# Editing a nanobody against a Bacillaceae prohead protease

The target is a prohead protease from Bacillaceae, possibly a single domain of it: MNINSLILSTLGDVGVPVSFLNYTGSDQTYITFFEYDQGALLEADDEEVSTVYYIQVDVYSPGNYLNLVNQVKQKMKQAGFKKNAETEMYENDTKLFHKVLRFYFISETEE

The starting nanobody, numbered sequentially rather than by an antibody scheme: QVQLQESGGGLVQAGGSLRLSCTTSGFTSSIVVMSWFRQAPGEEREFVGAIVTRSGRTYYADSVKGRFTISRDNAKNTFYLQMNSLKTEDTAVYYCAAIAYEDGSGGIDLPKFYWGQGTQVTVSS

A model of the two together, with the target as the first chain:
Amino acid sequence: MNINSLILSTLGDVGVPVSFLNYTGSDQTYITFFEYDQGALLEADDEEVSTVYYIQVDVYSPGNYLNLVNQVKQKMKQAGFKKNAETEMYENDTKLFHKVLRFYFISETEE
Amino acid sequence: QVQLQESGGGLVQAGGSLRLSCTTSGFTSSIVVMSWFRQAPGEEREFVGAIVTRSGRTYYADSVKGRFTISRDNAKNTFYLQMNSLKTEDTAVYYCAAIAYEDGSGGIDLPKFYWGQGTQVTVSS
Repeated sequence: MNINSLILSTLGDVGVPVSFLNYTGSDQTYITFFEYDQGALLEADDEEVSTVYYIQVDVYSPGNYLNLVNQVKQKMKQAGFKKNAETEMYENDTKLFHKVLRFYFISETEE
Repeated sequence: QVQLQESGGGLVQAGGSLRLSCTTSGFTSSIVVMSWFRQAPGEEREFVGAIVTRSGRTYYADSVKGRFTISRDNAKNTFYLQMNSLKTEDTAVYYCAAIAYEDGSGGIDLPKFYWGQGTQVTVSS
């Protein structure tokens, strides 16, 4: 499973750039994401049965982004991601609001 | 304090190989993702590949998939980019970049992005 491809397709129509790890373009509203952990939910004998992917999605904007954030939450939920945590801060260096959304995704590992 | 130092760049003929290194120091928290980017003259910096440090999972840009490999030596605090079957279009300054947790966030680790200074790779025909 390529979890990055799933995330890119899941967020592909939210109307702002979506980039793995880092955004280098000129739009002031954009989304980045990365995987920060991997774990096994269950292990039987010598094989992992399920894999848990922990995903952080970061939404940046100089202004009101509530609708975008809600859209991100809904699309991630529809694709099978479960929200784990969220927080918000203001980036003084770039003058952007920053929403941090954390999800997990449970995938069956092939035997 | 926090440092990423690339090395291993140079001049190589097309079809050849190079191994880049990214040595890390000064990180008080765990590095979450180590990545490589490159920038050719007049172009934007582009993603090359990344490794998620806990899982060991790697991701590559389509343009380098099958030719480039990211690996890690935990004992040396060093990450590698092995570049095989080099093409002239691989000519660029290569940067390593790390995402690391900020300590003391109280529940959600904040992403912080750290860049190296770059190493030049030139592929001649």

All structures and outcomes here come from comparing computed predictions, not from measurements.

## Round 1: V52->R

V52, in the nanobody's CDR2 loop, rests against the target's E35. With arginine in its place, the design ranks far lower, so the starting sequence remains the reference, the best design so far.

The variant has no reliable predicted pose. Arginine beside a glutamate looks attractive on paper, but this spot may be a poor place to bury a charge.

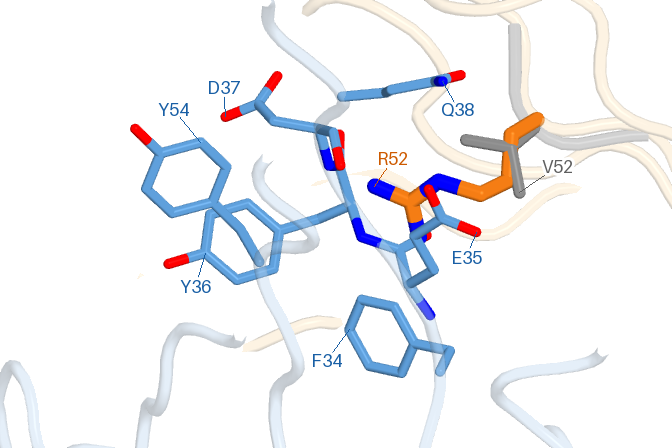
V52->R laid onto the earlier pose near target E35, Y36 and D37, with the old side chain in gray, the new one in orange and target residues in blue. Here and below, any dashes link polar atoms that lie close in one sampled model; the discussion ignores those that don't recur across predictions.

## Round 2: I108->F

In CDR3, I108 lies across target A85, E86, T87 and R102. Swapping it for phenylalanine leaves the ranking about where it was, and the edit is not kept.

The ring holds on to target A85, T87 and R102 while trading E86 for V100. Either hydrophobic side chain seems able to cover this stretch of strand.

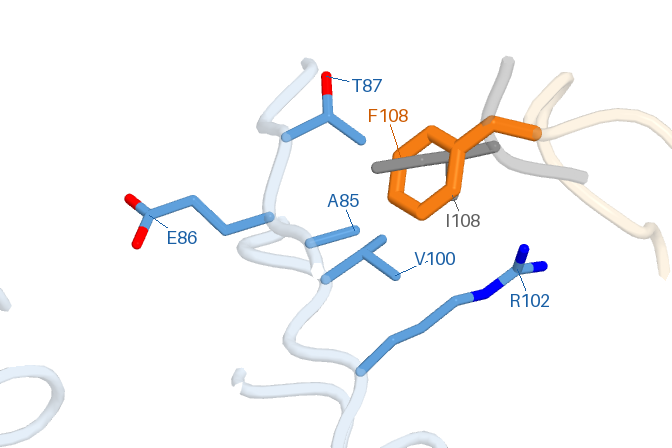
I108->F among target A85, E86, T87, V100 and R102.

## Round 3: R54->Q

R54 of CDR2 forms a salt bridge with target D37, and glutamine removes its charge. The variant performs about as well as the reference in silico, so arginine stays.

Q54 only grazes the aspartate. The salt bridge apparently adds little, as often happens when water competes for both charges.

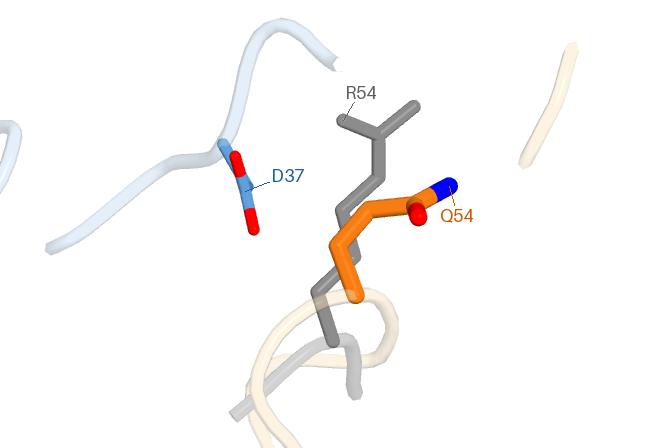
R54->Q beside target D37.

## Round 4: I99->D

This edit puts aspartate where I99 of CDR3 leans on target F34. The modelled interaction gets much weaker.

No trustworthy pose emerges, so there are no new contacts to read. A likely cause is that a carboxylate pays dearly to shed its water, and a phenylalanine ring offers little in return.

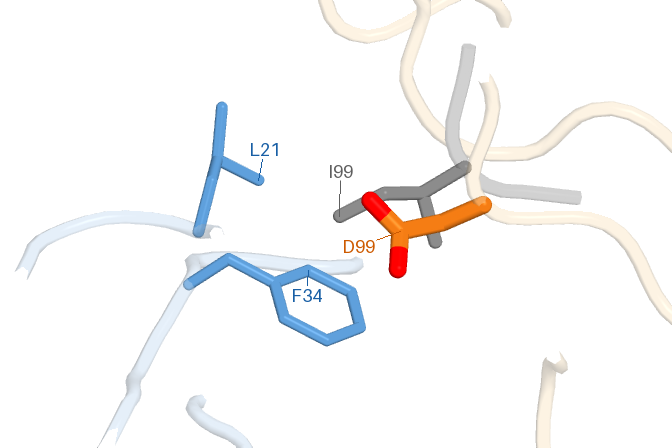
I99->D with target L21 and F34.

## Round 5: Y59->G

Y59 in CDR2 touches target I3, N4 and F20 and hydrogen-bonds to target E35. Cut back to glycine, it gives a design that underperforms the reference in silico.

The prediction cannot place this variant with confidence. Losing both ring and hydroxyl is the simplest explanation, though glycine could also loosen the backbone.

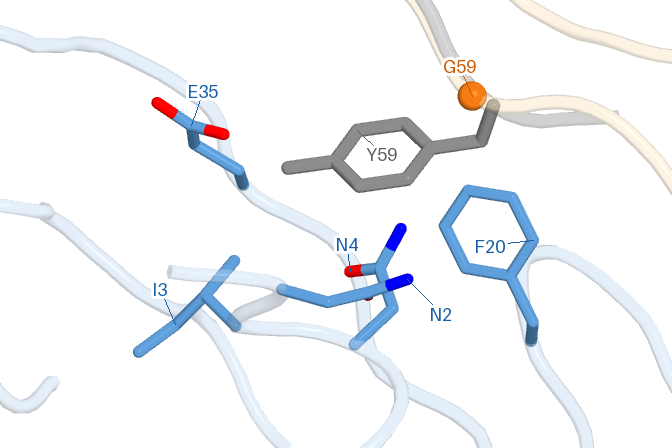
Y59->G near target I3, N4, F20 and E35.

## Round 6: P111->M

P111 in CDR3 sits against target F34, Q56 and H98. Methionine here ranks far higher, and this variant becomes the reference.

M111 keeps target F34 and reaches Y36, giving up the other two partners. A flexible, nonpolar side chain plausibly suits these aromatic rings. Removing proline also frees the loop's backbone, and this edit cannot separate the two effects.

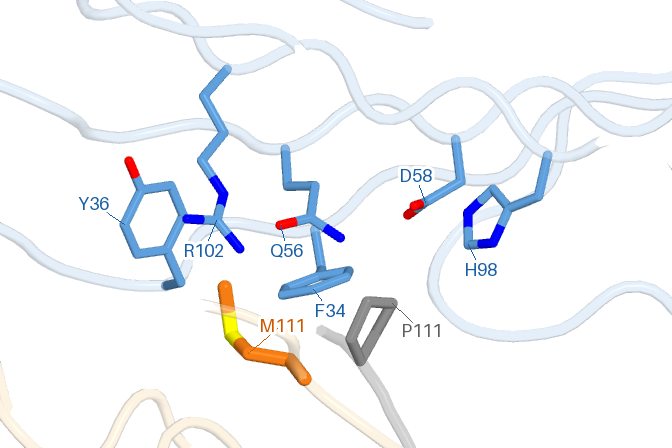
P111->M with target F34, Y36, Q56 and H98.

## Round 7: Y59->K

In the new reference, the nanobody's Y59 contacts target N4 and F20 and still hydrogen-bonds to E35. Replacing it with lysine makes the modelled interaction much weaker.

K59 reaches target N4 and F20 but makes no bond to E35, despite its opposite charge. Framework residue F37 also loses target L21. A flexible cation appears to be a poor substitute for a hydroxyl held in place by a rigid ring.

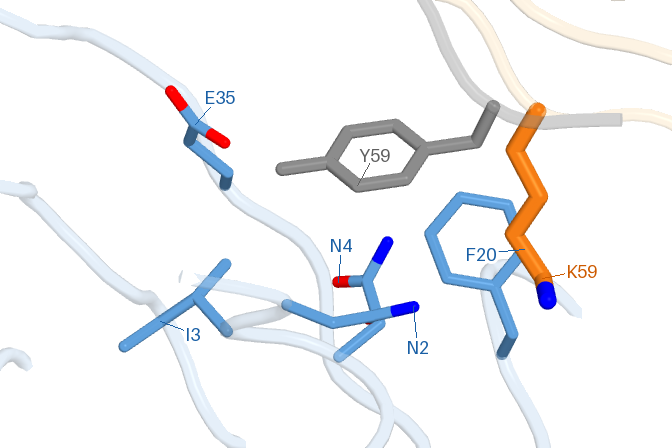
Y59->K alongside target N4, F20 and E35.

## Round 8: V52->T

The nanobody's V52 now lies against target E35 and Y36. Threonine has nearly the same shape, with a hydroxyl in place of a methyl. The variant ranks lower.

T52 is left with only a faint contact to target E35. Since size hardly changes, the loss of nonpolar surface is the likely cost.

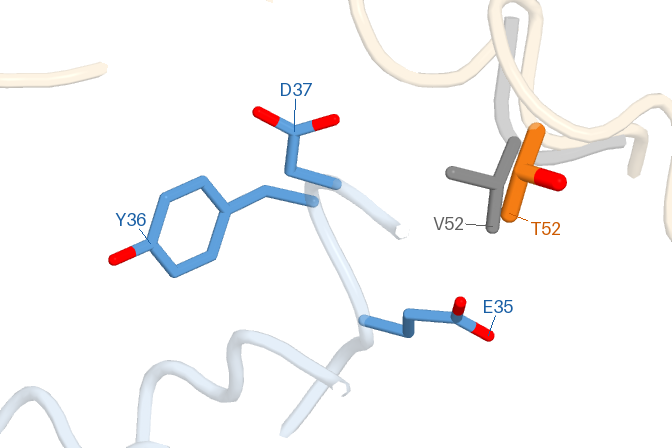
V52->T next to target E35, Y36 and D37.

## Round 9: V52->N

The same valine, against target E35 and Y36, becomes asparagine. In silico, the result underperforms the reference.

N52 gains a hydrogen bond to the backbone of target E35, and the nanobody's V33 picks up target L21. These additions apparently fail to repay the packing that valine supplied, a reminder that a new hydrogen bond often just replaces one made with water.

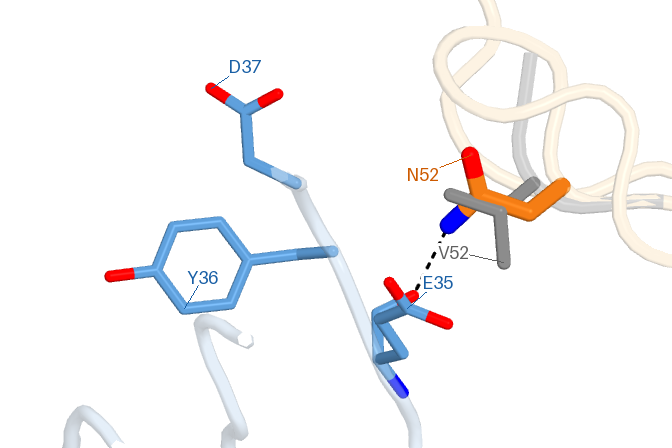
V52->N with target E35, Y36 and D37.

## Round 10: R54->S

In this reference, R54 of CDR2 touches target D37 without forming a salt bridge. Shortening it to serine makes no real difference to the ranking, and the reference stands.

S54 still contacts the aspartate. Together with round 3, this suggests that neither length nor positive charge matters much here.

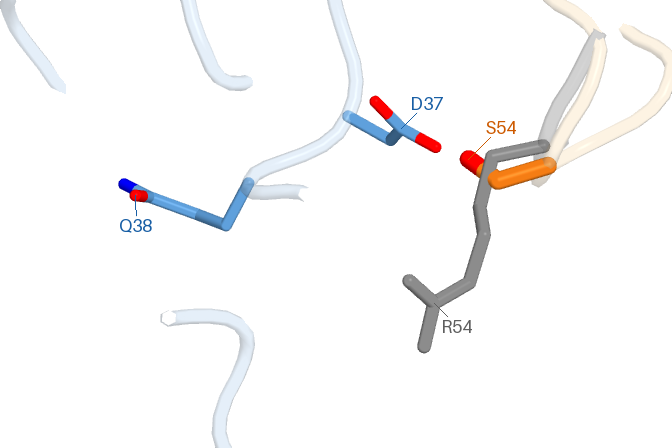
R54->S near target D37 and Q38.

## Round 11: M111->D

Aspartate replaces the CDR3 methionine that lies on target F34 and Y36. The modelled interaction gets weaker.

D111 leaves both rings and merely brushes target H98, while the backbone of the nanobody's D109 loses its hydrogen bond to target R102. A short, charged side chain probably suits this aromatic patch poorly, and the target's nearby E91 may repel it.

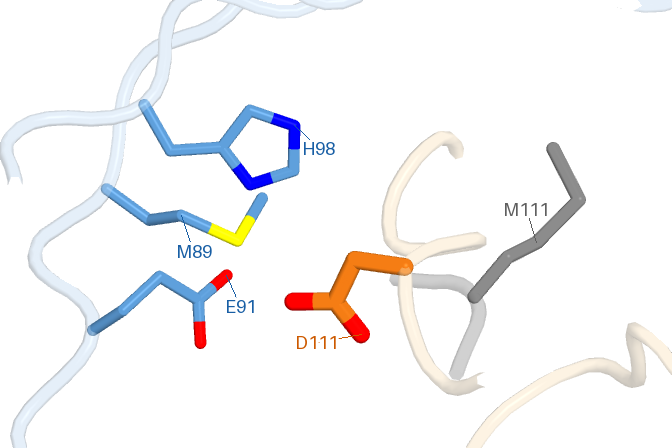
M111->D, with the old binder laid onto the new pose, near target M89, E91 and H98.

## Round 12: Y59->M

Methionine takes the place of the CDR2 tyrosine that meets target N4 and F20 and bonds to E35. This design ranks far below the reference.

M59 retains only target F20. Elsewhere, the nanobody's E44 and I108 gain contacts with target T24 and A85 respectively, without making up the loss. Hydrophobicity alone seems insufficient at position 59.

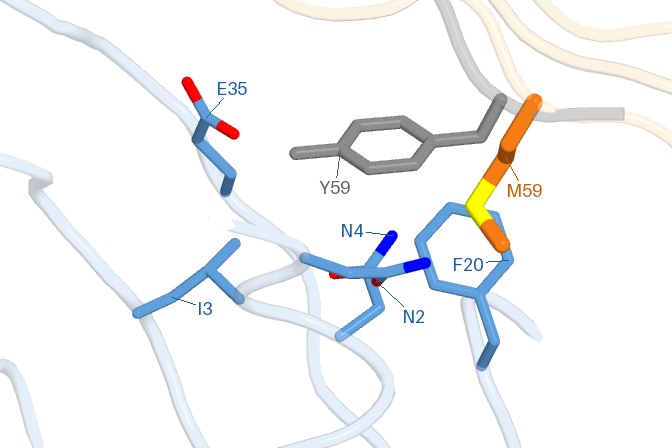
Y59->M beside target N4, F20 and E35.

## Round 13: V33->Y

V33 in CDR1 makes only glancing contact with target L21, F34 and E35. Enlarging it to tyrosine weakens the modelled interaction sharply.

The prediction settles on no dependable pose. Light contacts need not mean spare room, and the ring may be too large to fit between the two proteins.

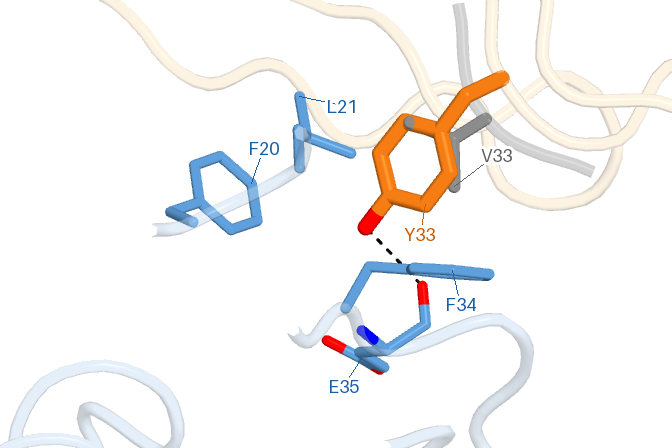
V33->Y among target F20, L21, F34 and E35.

## Round 14: V32->F

Next door in CDR1, V32 rests on target Y36. A phenylalanine at this position ranks lower.

F32 touches the same tyrosine, but the nanobody's A50 loses target F20. The extra bulk finds no new partner and may nudge the rest of the interface out of place.

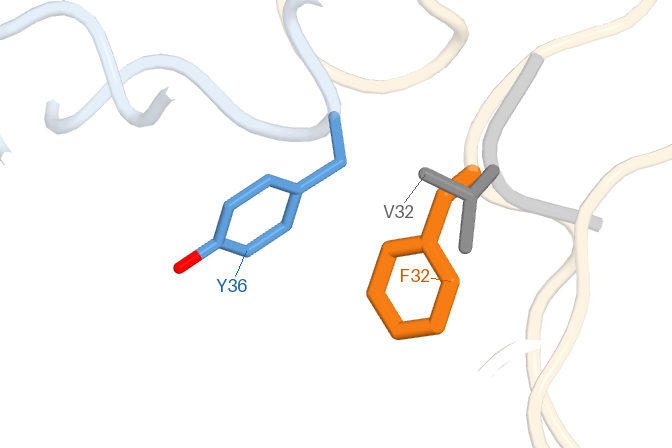
V32->F next to target Y36.

## Round 15: I99->M

I99 in CDR3, which presses on target F34, changes to the similarly nonpolar methionine. The variant underperforms in silico.

M99 still meets target F34, and the nanobody's V33 gains target L21, so the contacts do not explain the drop. Isoleucine's stiffer, branched shape may matter as well as its hydrophobicity.

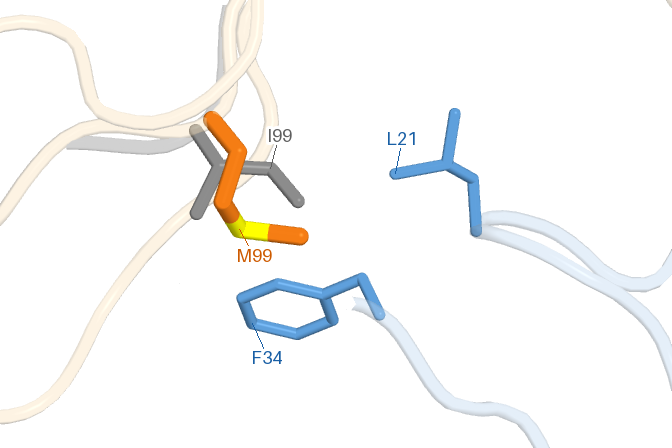
I99->M near target L21 and F34.

## Round 16: Y59->L

Leucine now stands in for the nanobody's Y59, with its contacts to target N4 and F20 and its hydrogen bond to E35. The modelled interaction becomes far weaker.

L59 keeps only target F20, and the nanobody's A50 loses its hold on that same ring. Glycine, lysine, methionine and leucine all fall short, which suggests a need for tyrosine's ring, its hydroxyl or both.

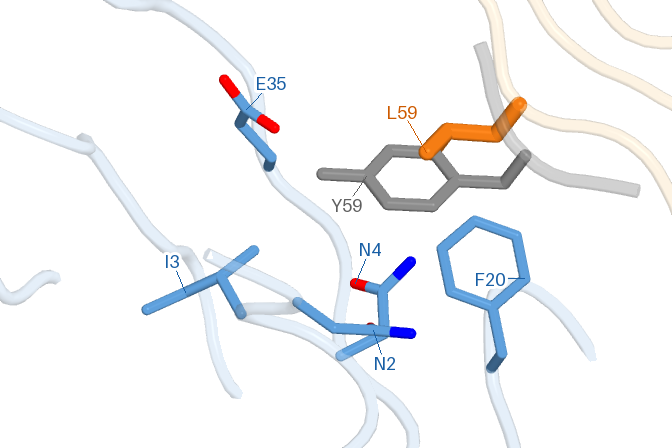
Y59->L with target N4, F20 and E35.

## Round 17: S55->G

S55 in CDR2 sits against target Q38, and glycine removes its side chain. The design ranks higher and becomes the reference, carrying both P111->M and S55->G.

G55 hardly reaches target Q38, but the nanobody's R57 now settles against that residue. Glycine may let the loop turn more comfortably, or simply clear space for the arginine.

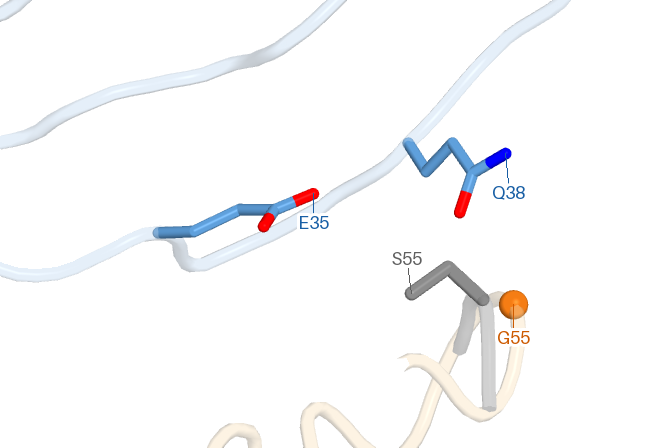
S55->G near target E35 and Q38.

## Round 18: V52->Y

The nanobody's V52, currently in contact with target E35, Y36 and D37, becomes tyrosine. The modelled interaction gets stronger, and the edit joins the reference.

Y52 lies against target F20, E35 and Q38 and hydrogen-bonds to the E35 backbone. The nanobody's V33 gains target L21, and framework R45 gains packing and a backbone hydrogen bond with target T24. In exchange, the nanobody gives up contacts from R57 to target Q38 and from L110 to target M89, plus the backbone hydrogen bond from D109 to target R102.

Tyrosine probably succeeds by adding a polar bond while also supplying a broad nonpolar surface, which arginine, threonine and asparagine lack. It is tested only alongside G55, however, and might depend on that neighbor.

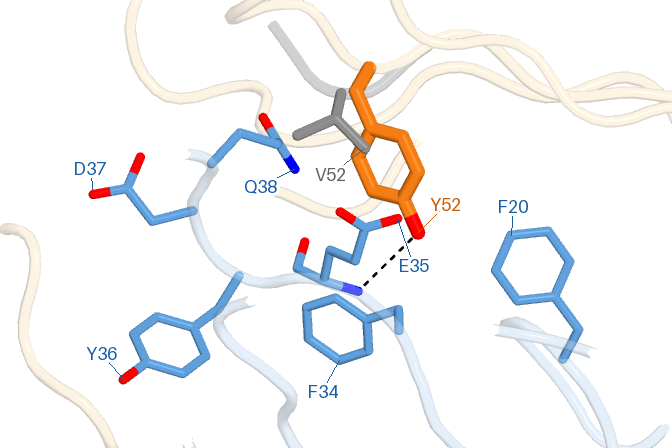
V52->Y among target F20, E35, Y36, D37 and Q38.

## Round 19: M111->T

M111 in CDR3, now resting on target F34 alone, changes to threonine. The two designs rank about level, so methionine is retained.

T111 keeps target F34 and adds a hydrogen bond to target Q56. The nanobody also gains a contact from V32 to target F34 and hydrogen bonds from Y101 to the target's Y36 backbone and from its D109 backbone to target R102. Its I108 and D109 lose target V100 and M89 respectively. These changes may cancel out, and they hint that part of the gain in round 6 comes from removing proline.

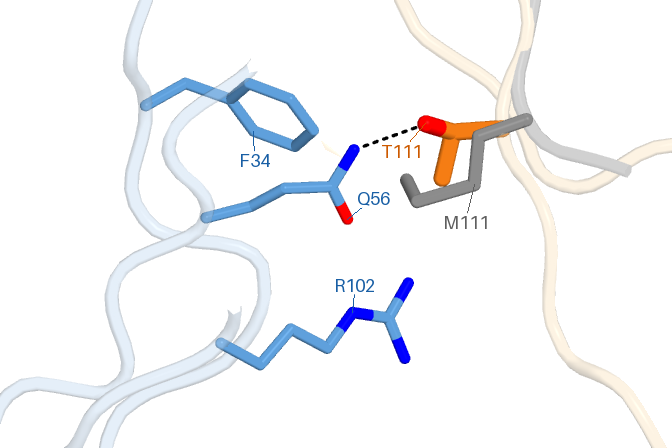
M111->T with target F34, Q56 and R102.

## The final design

The best design combines P111->M, S55->G and V52->Y. It ranks far higher than the start, and its interface is predicted with confidence.

Its sequence is: QVQLQESGGGLVQAGGSLRLSCTTSGFTSSIVVMSWFRQAPGEEREFVGAIYTRGGRTYYADSVKGRFTISRDNAKNTFYLQMNSLKTEDTAVYYCAAIAYEDGSGGIDLMKFYWGQGTQVTVSS

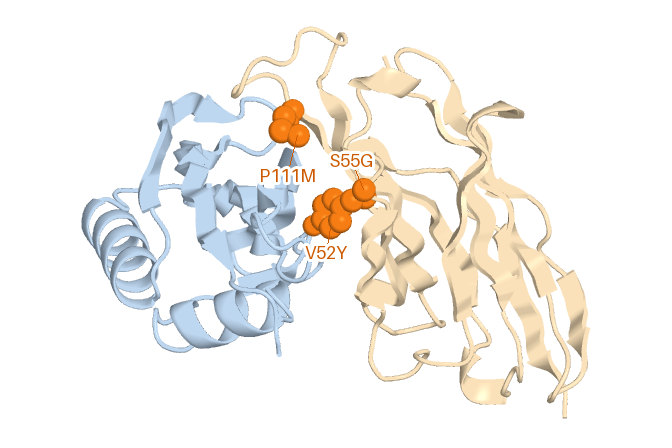
The whole final complex, with the target in pale blue, the nanobody in pale orange and the side chains that differ from the start as orange spheres.

## What this target wants from a binder

The predictions favor nonpolar cover over the target's F20, L21, F34 and Y36, with polar bonds to E35 alongside. In the nanobody's CDR2, that means tyrosines at 52 and 59, each combining contact with target F20 and a hydrogen bond to E35, along with glycine at 55. In CDR3, isoleucine is preferred at 99, and methionine or threonine serves at 111, with both positions facing target F34. In CDR1, small valines at 32 and 33 fare better than the aromatics tried there.

The nanobody's F37, F47 and F113 also cover target L21, and its R57 pairs with target E35, though no edit tests their importance. Binder position 54 tolerates glutamine or serine, and 108 accepts phenylalanine.

On the binder, the predictions argue against aspartate at 99 or 111, methionine at 99, arginine or small polar side chains at 52, bulky rings at 32 or 33, and giving up the tyrosine at 59.